# Binding the helix face and strand edge of a putative O-methyltransferase

The most distinctive residue at this site was a tryptophan, its broad ring set on a helix that also carried a glycine and several basic side chains. Nearby lay a β-strand with an edge available for pairing. The target was a putative O-methyltransferase, possibly just one domain of it, and the binder was an 89-residue minibinder. All structures and binding effects described here came from computation, not experiment.

Target sequence: MNLKNSLRIFQWKFWMYRGLKKLLRQTKRRDNPVIKINKAVYETIYNRISPEEKTWINKIEKIRTNLNADKTPVSIVDFGAGKPDSKRSEEVMVEGITHSATIAETCKIASKPPVWALLLFKLIREFKPQTAIELGTCLGISASYQAVAQRINQQGRLITLEGSGEIAELAKKNFESLRLDNVSVITGRFNDTLPAILETNHPIDYVFIDGHHDEQATVAYFENLLPYLSPQSLLVFDDISWSKGMRKAWEKIIRDKNVKLAVDLKMVGICLISISSPQTS

Starting binder: MEKYRRLRFSFFGITVTVNLTDEELKEIARELEKVSSSRFSRRFKIALKRGDFDAIDRLIDRLAEKVEEDPSSAPLFFLLLSLISELFD

This is the structural model for those sequences.
Amino acid sequence: MNLKNSLRIFQWKFWMYRGLKKLLRQTKRRDNPVIKINKAVYETIYNRISPEEKTWINKIEKIRTNLNADKTPVSIVDFGAGKPDSKRSEEVMVEGITHSATIAETCKIASKPPVWALLLFKLIREFKPQTAIELGTCLGISASYQAVAQRINQQGRLITLEGSGEIAELAKKNFESLRLDNVSVITGRFNDTLPAILETNHPIDYVFIDGHHDEQATVAYFENLLPYLSPQSLLVFDDISWSKGMRKAWEKIIRDKNVKLAVDLKMVGICLISISSPQTS
Amino acid sequence: MEKYRRLRFSFFGITVTVNLTDEELKEIARELEKVSSSRFSRRFKIALKRGDFDAIDRLIDRLAEKVEEDPSSAPLFFLLLSLISELFD
């Protein structure tokens, strides 16, 4: 990046900061979801973390550091697409592929980097979802960020789904070490576990989709979620540029009439859902 | 049936898509005219009156490019975001 580009980015950040401050002074706009998204993205970019937030985030990051050093083997069941742009048959994705890795390898590959975990955290801080779902617990790093945000909000709970039993048990231990009592882990293939979760916990205010990385599966999750969502809700899609299939899924989803606003951050996609009342005509 | 116009613009590696009805677009144009005399506001109104949605897309793309090149255009961009946000009541 040359000096001219660095100066333009700094000026953009300065003007973005000034514009956001002006909008945030207007209390009547605090419940505006577009303003909430803008604020969450802004605070993530500028690392705007309060002392209370930082205390929790440091605890989670210490867990990540320990996990990144843990050479203990773990058995993993992978229901996803595997490598980018590779294709697995539907039968393989239904049955899953079992392989062995260390906890460190798993954490390095699958845990959300701090900046993206902070974005999820800030979105929950702003939207204050009562019922949040995560598809893809892994070792619980992103779930810890999200559940801590709900703890600081003093409301809401997270239901996180994980296909791999050994991984799910490690995530539970991590939640216990943080003393998080507002997160529940559900183990099993998403197609087997998600329908009952939606039926018994609706309306759903927030969903983080971080599983499978397959075009058809991602679109299906979006379509299956819609009947259970709150009239204003947030869907966050991980790894929307991971493969051509994920790009196709993202482009299809954002064309849906219920997606009022979509923010493409290349690695993560944010959809503001707006569902109208049933038609009477 | 409901017809949605998808407006898409990108700046600093961020792409935003907003799905707006024709009525929502007309409301944005009316409010923009009231509070701005900029060249962007006039061209937006003209393009909307002609039903020239390709011109509207190009205008928004140029605004985003201007914010990347000269961040002093950011206030107009925030005005546009504010007007869009008012549609959520």

In the starting model, the binder's second strand paired with the target backbone at K260, A262 and D264. Its fourth helix ran past the target's W15 and G19 toward P33 and V34. Each step below was compared with the parent sequence, meaning the best design up to that point.

## The fourth helix and the paired strand

Step 1 mutated the binder's P to D at position 75, and the design was predicted to bind more tightly. The proline, in the fourth helix, had rested against the target's W15. The aspartate instead formed salt bridges with the target's R18 and K22, which sit about one helical turn apart and can share a carboxylate. The binder's D89 also gained a salt bridge to the target's R29, while a few packing contacts shifted. Matching the local positive charge was the likeliest source of the gain, and this design became the parent sequence.

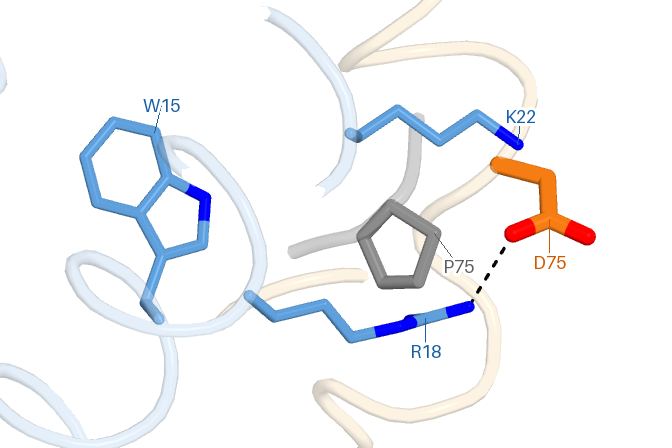
P to D at binder position 75 beside target W15, R18 and K22, with the old side chain in gray, the new one in orange and target residues in blue. The close-ups each come from a single predicted structure, whose polar contacts are dashed; the text goes by what most predictions agree on, which may be fewer bonds.

Step 2 changed F to L at position 88, leaving predicted binding about the same. At the end of the fourth helix, the phenylalanine had touched the target's P33, V34, K260, L261 and L272. Leucine kept V34, K260 and L261, which suggested that a smaller hydrophobic group covered enough of this patch. The mutation was not kept.

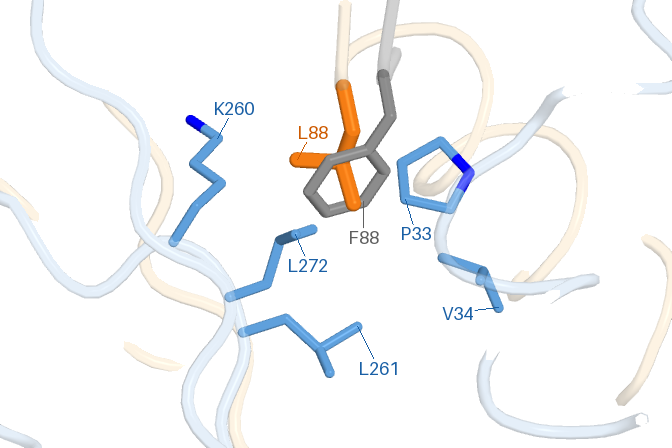
F to L at binder position 88, with target P33, V34, K260, L261 and L272.

Step 3 replaced N with D at position 19, and the result was predicted to bind far more weakly. From the second strand, the asparagine had hydrogen-bonded to the backbone of the target's D256 and V259, while its own backbone paired with the target's K260. The mutant could not be placed reliably, so its contacts were unknown. An amide can donate hydrogen bonds to backbone carbonyls, whereas a carboxylate cannot and would be repelled by them. That difference probably explained the loss, and N19 stayed.

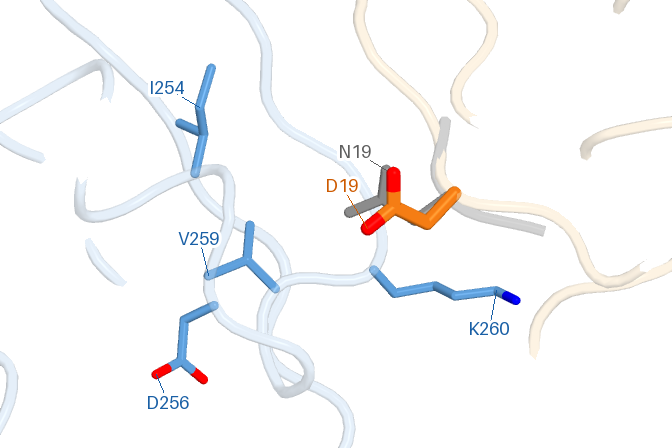
N to D at binder position 19, with target I254, D256, V259 and K260.

## The turn between the binder's strands

Step 4, F to Y at position 11, made no real difference to predicted binding. This first-strand phenylalanine had no consistent partner in the parent sequence. Tyrosine reached the target's W15, and the binder's D89 gained a backbone hydrogen bond to the target's Q232. These additions brought no clear benefit, and the mutation was dropped.

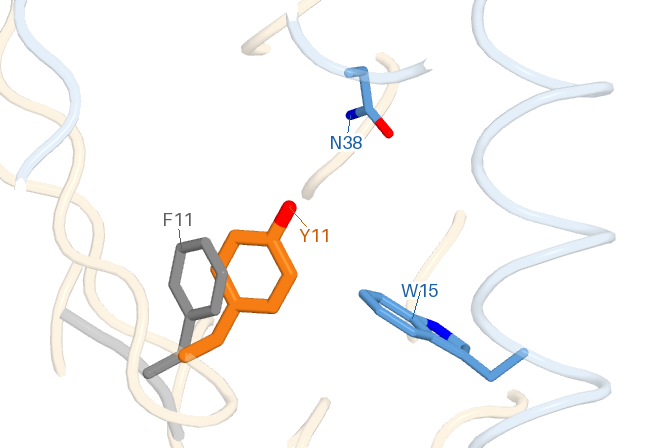
F to Y at binder position 11, with target W15 and N38.

In step 5, F to A at position 12 also left the prediction essentially level. The loop phenylalanine had lain against the target's Q11, W12 and W15, and alanine retained only W12. Meanwhile the binder's P71 and S72 picked up Q11 and W15, and its E68 hydrogen-bonded to the target's R8, although the D89 salt bridge disappeared. Those new contacts may have compensated for the missing ring. The parent sequence was unchanged.

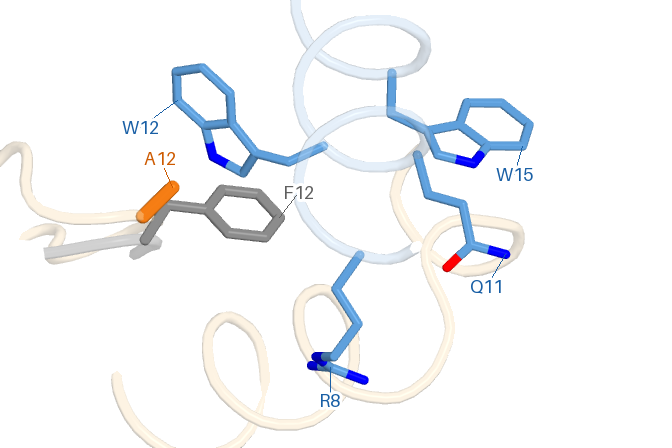
F to A at binder position 12, with target R8, Q11, W12 and W15.

## Across the helix face and strand edge

Step 6 combined V to G at position 67 with L to V at position 81, and predicted binding stayed much as it was. Position 67, in the third helix, went from no regular contact to grazing the target's W15. In the fourth helix, V81 sat more firmly against the target's L23 than leucine had, but the binder's V16 lost touch with the target's V263. These small shifts may have cancelled out, and neither mutation was retained.

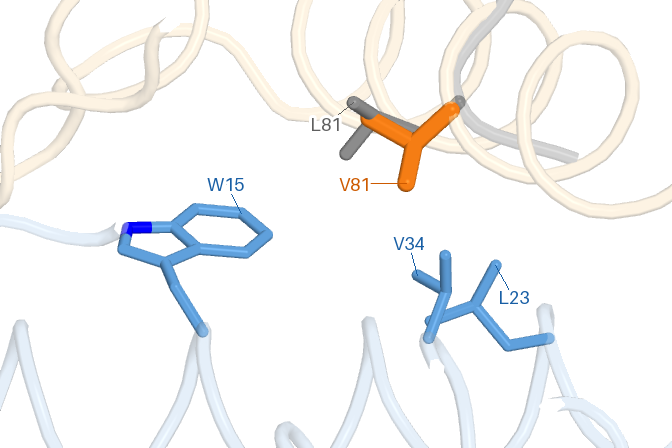
L to V at binder position 81, with target W15, L23 and V34.

Step 7 introduced R to W at position 6, F to E at position 12, L to W at position 81 and F to Y at position 88. This design was predicted to bind more weakly. The binder's W6 removed a like-charge pairing with the target's R255 and hydrogen-bonded to the backbone of target I254. Its W81 reached the target's W15 and V34, and its Y88 kept most of the old packing while bonding to the backbone of target K260. However, the binder's E12 gave up the target's W12 and W15 and only brushed Q11. Since alanine had been tolerated there, a charge beside those rings was a more plausible problem than loss of bulk. No single mutation could be blamed, and the set was discarded.

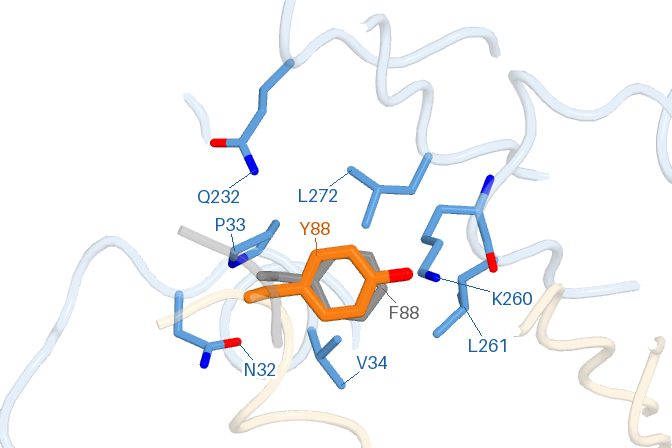
F to Y at binder position 88, with target N32, P33, V34, Q232, K260, L261 and L272.

Step 8 changed T to N at position 15 and V to M at position 18, giving weaker predicted binding. Both lay in the second strand. The asparagine preserved the backbone bond to the target's D264, and the methionine still met the target's L261. Between them, though, the binder's V16 lost the target's L261 and V263, and its R8 came near the like-charged target R255. Threonine and valine are β-branched and favor strands, so replacing both may have loosened this edge. The parent sequence stood.

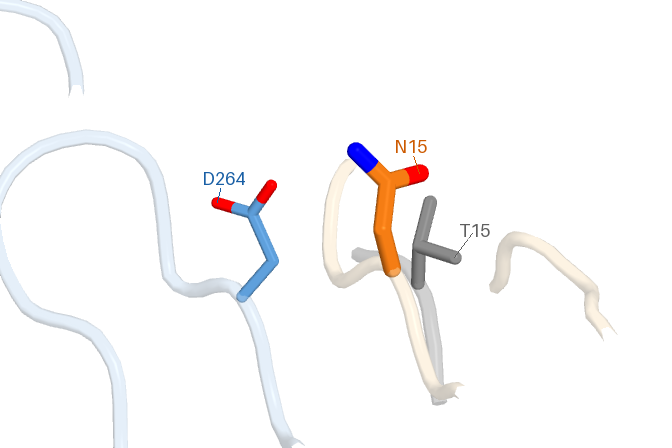
T to N at binder position 15, with target D264.

Step 9 brought R to E at position 6, R to Q at position 8, D to N at position 75 and F to S at position 78. The design was predicted to bind far more weakly and gave no trustworthy docked structure. In the parent sequence, the binder's R6 had lain against the target's R255, its R8 had paired with target E251, its D75 with target R18 and K22, and its F78 had covered target W15 and G19. Removing charge pairs and an aromatic contact together probably outweighed any relief near R255. None of the mutations was kept.

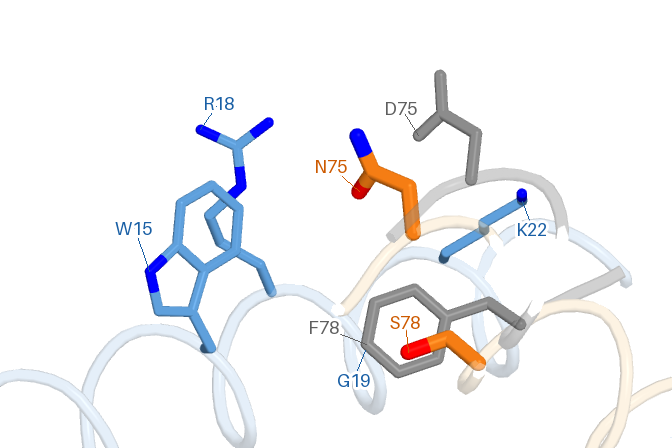
F to S at binder position 78 and D to N at position 75, with target W15, R18, G19 and K22.

With F to K at position 77 and F to M at position 88, step 10 was predicted to bind more weakly. Neither residue at 77 made a lasting target contact. Methionine at 88 held the target's K260 and L272 but lost P33, V34 and L261. That thinner coverage might have mattered, or the lysine might have unsettled the fourth helix or been repelled by the basic target surface. The contacts could not separate these possibilities, and both mutations were dropped.

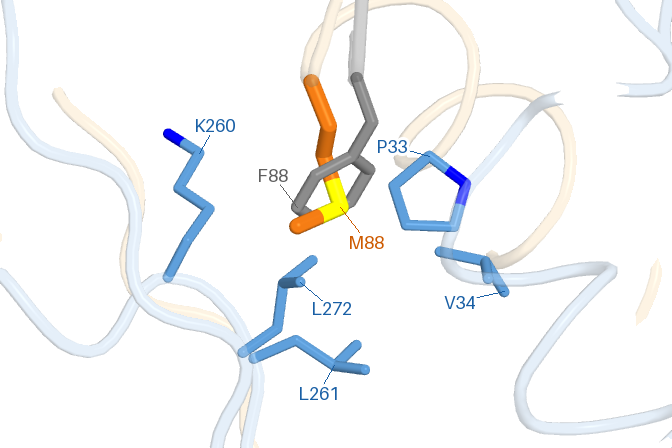
F to M at binder position 88, with target P33, V34, K260, L261 and L272.

Step 11 made F to Y at position 11, D to T at position 75, L to I at position 81 and S to G at position 82, and predicted binding weakened. The binder's Y11 skimmed the target's W12 and M16, and its I81 skimmed L23 and V34, both replacing residues with little contact. Threonine at 75 lost the salt bridges to target R18 and K22, while glycine at 82 lost the hydrogen bond to target Q26. The missing charge was a reasonable suspect given step 1, though glycine also tends to destabilize helices. The parent sequence remained.

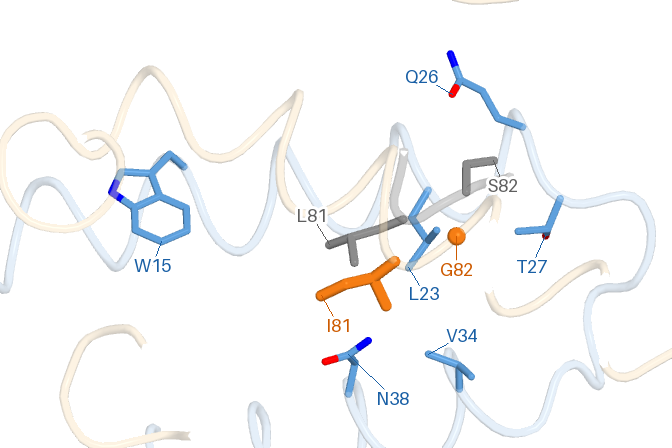
S to G at binder position 82 and L to I at position 81, with target W15, L23, Q26, T27, V34 and N38.

## The target surface from W15 to V34

Step 12 paired F to W at position 78 with L to D at position 79, and the design was predicted to bind far more tightly. The phenylalanine had met the target's W15 and G19. Tryptophan kept those and extended to M16, K22, L23 and N38, apparently using the space that glycine leaves on the target helix. Next door, a leucine that had only grazed the target's Q26 became an aspartate that hydrogen-bonded to it and formed a salt bridge with target K22. Both changes made chemical sense, but their shares of the gain were unknown. This became the parent sequence.

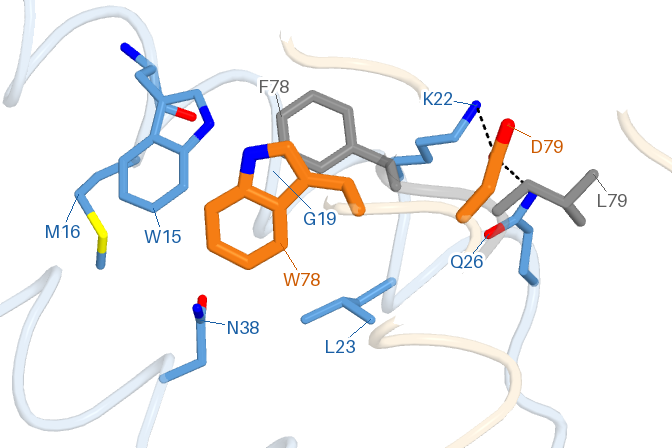
F to W at binder position 78 and L to D at position 79, with target W15, M16, G19, K22, L23, Q26 and N38.

Step 13 mutated Y to Q at position 4, E to W at position 24, F to I at position 77 and W to N at position 78. It was predicted to bind far more weakly, with no dependable placement on the target. In the parent sequence, the binder's Y4 had leaned on target K257, its E24 had formed a salt bridge with target K260, and its F77 now touched target W15. A small polar asparagine could hardly replace the binder's W78 over G19, making that the leading suspect, although any of the mutations could have contributed. All were discarded.

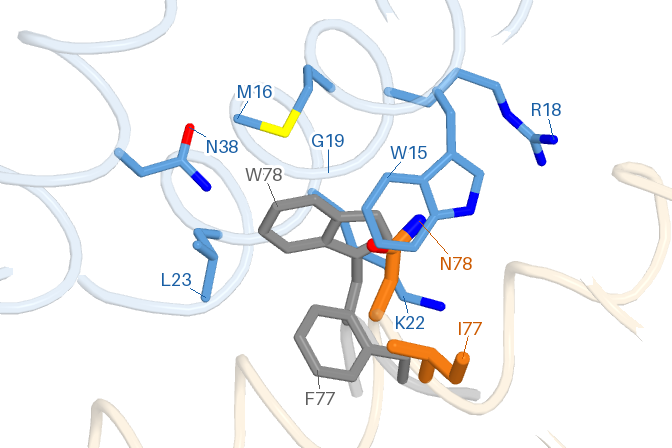
W to N at binder position 78 and F to I at position 77, with target W15, M16, R18, G19, K22, L23 and N38.

Step 14 combined I to V at position 14, L to I at position 80, S to A at position 85 and F to L at position 88, and was predicted to bind more tightly. The binder's V14 kept the contacts with target W12 and L265, and position 80 still had no regular partner. Its A85 preserved the backbone bond to target N32 and the contact with V34. Its L88 held target P33 and K260 but released V34 and L272, while its unchanged E86 gained target T27 and the backbone of K28. Alanine's preference for helices may have helped, but the contacts did not clearly explain the gain, and leucine at 88 had been neutral alone in an earlier parent sequence. All four mutations were carried forward.

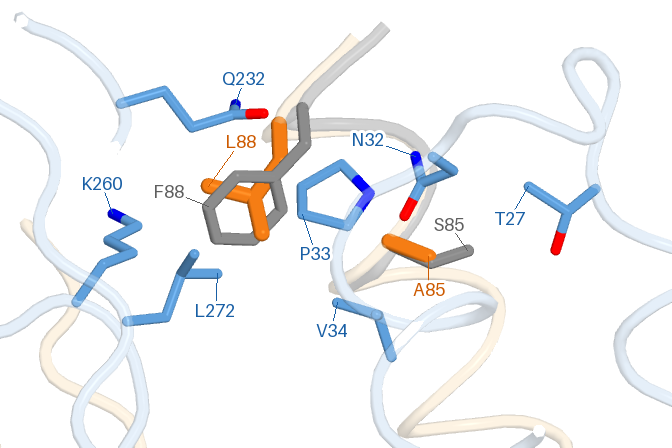
F to L at binder position 88 and S to A at position 85, with target T27, N32, P33, V34, Q232, K260 and L272.

Step 15 changed S to A at position 82, with little effect on predicted binding. The serine had hydrogen-bonded to the target's Q26, whereas alanine made only light contact with target L23, Q26 and T27. That hydrogen bond therefore appeared dispensable, perhaps because the binder's D79 also engaged Q26. The parent sequence kept its serine.

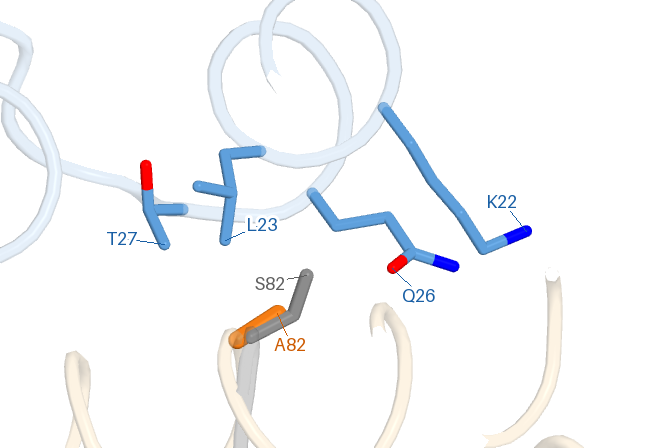
S to A at binder position 82, with target K22, L23, Q26 and T27.

## What the predictions favored

The best design overall came from step 14 and carried the mutations of steps 1, 12 and 14. It was predicted to bind far more tightly than the starting binder, with a confidently modelled interface.

Final binder: MEKYRRLRFSFFGVTVTVNLTDEELKEIARELEKVSSSRFSRRFKIALKRGDFDAIDRLIDRLAEKVEEDPSSADLFWDILSLIAELLD

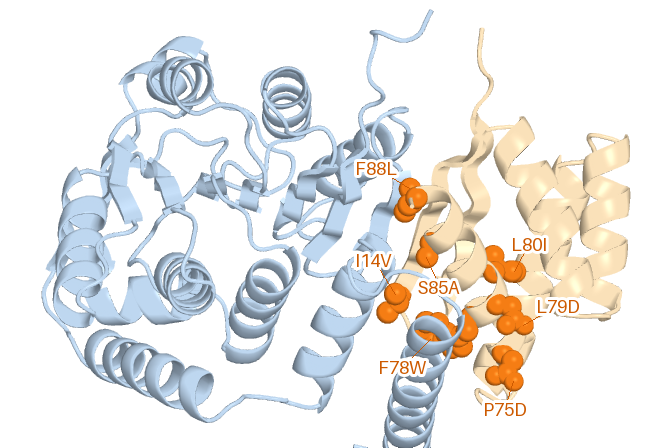
The whole final complex, with the target in pale blue, the binder in pale orange and side chains that differ from the start as orange spheres.

Against the target's helix, the predictions favored a large aromatic at binder position 78, covering target W15, G19 and L23, with acidic residues at 75 and 79 near the target's R18, K22 and Q26. D75 was supported by a single mutation, although its salt bridges were no longer evident in the final model. W78 and D79 were supported only as a pair.

Along the target's strand, they favored intact backbone pairing from K260 to D264, β-branched residues at binder positions 14 through 18, and an amide at 19 to meet the target backbone. The binder's R8 and E24 supplied salt bridges to target E251 and K260, but were never tested alone. Smaller side chains were tolerated at binder positions 12, 82 and 88, with alanine sufficient at 12 and 82 and leucine at 88.

The clearest thing to avoid was a carboxylate at binder position 19. Steps with several mutations also argued, less directly, against a small polar residue at 78, a neutral one at 75, or a charge at 12 beside the target's tryptophans.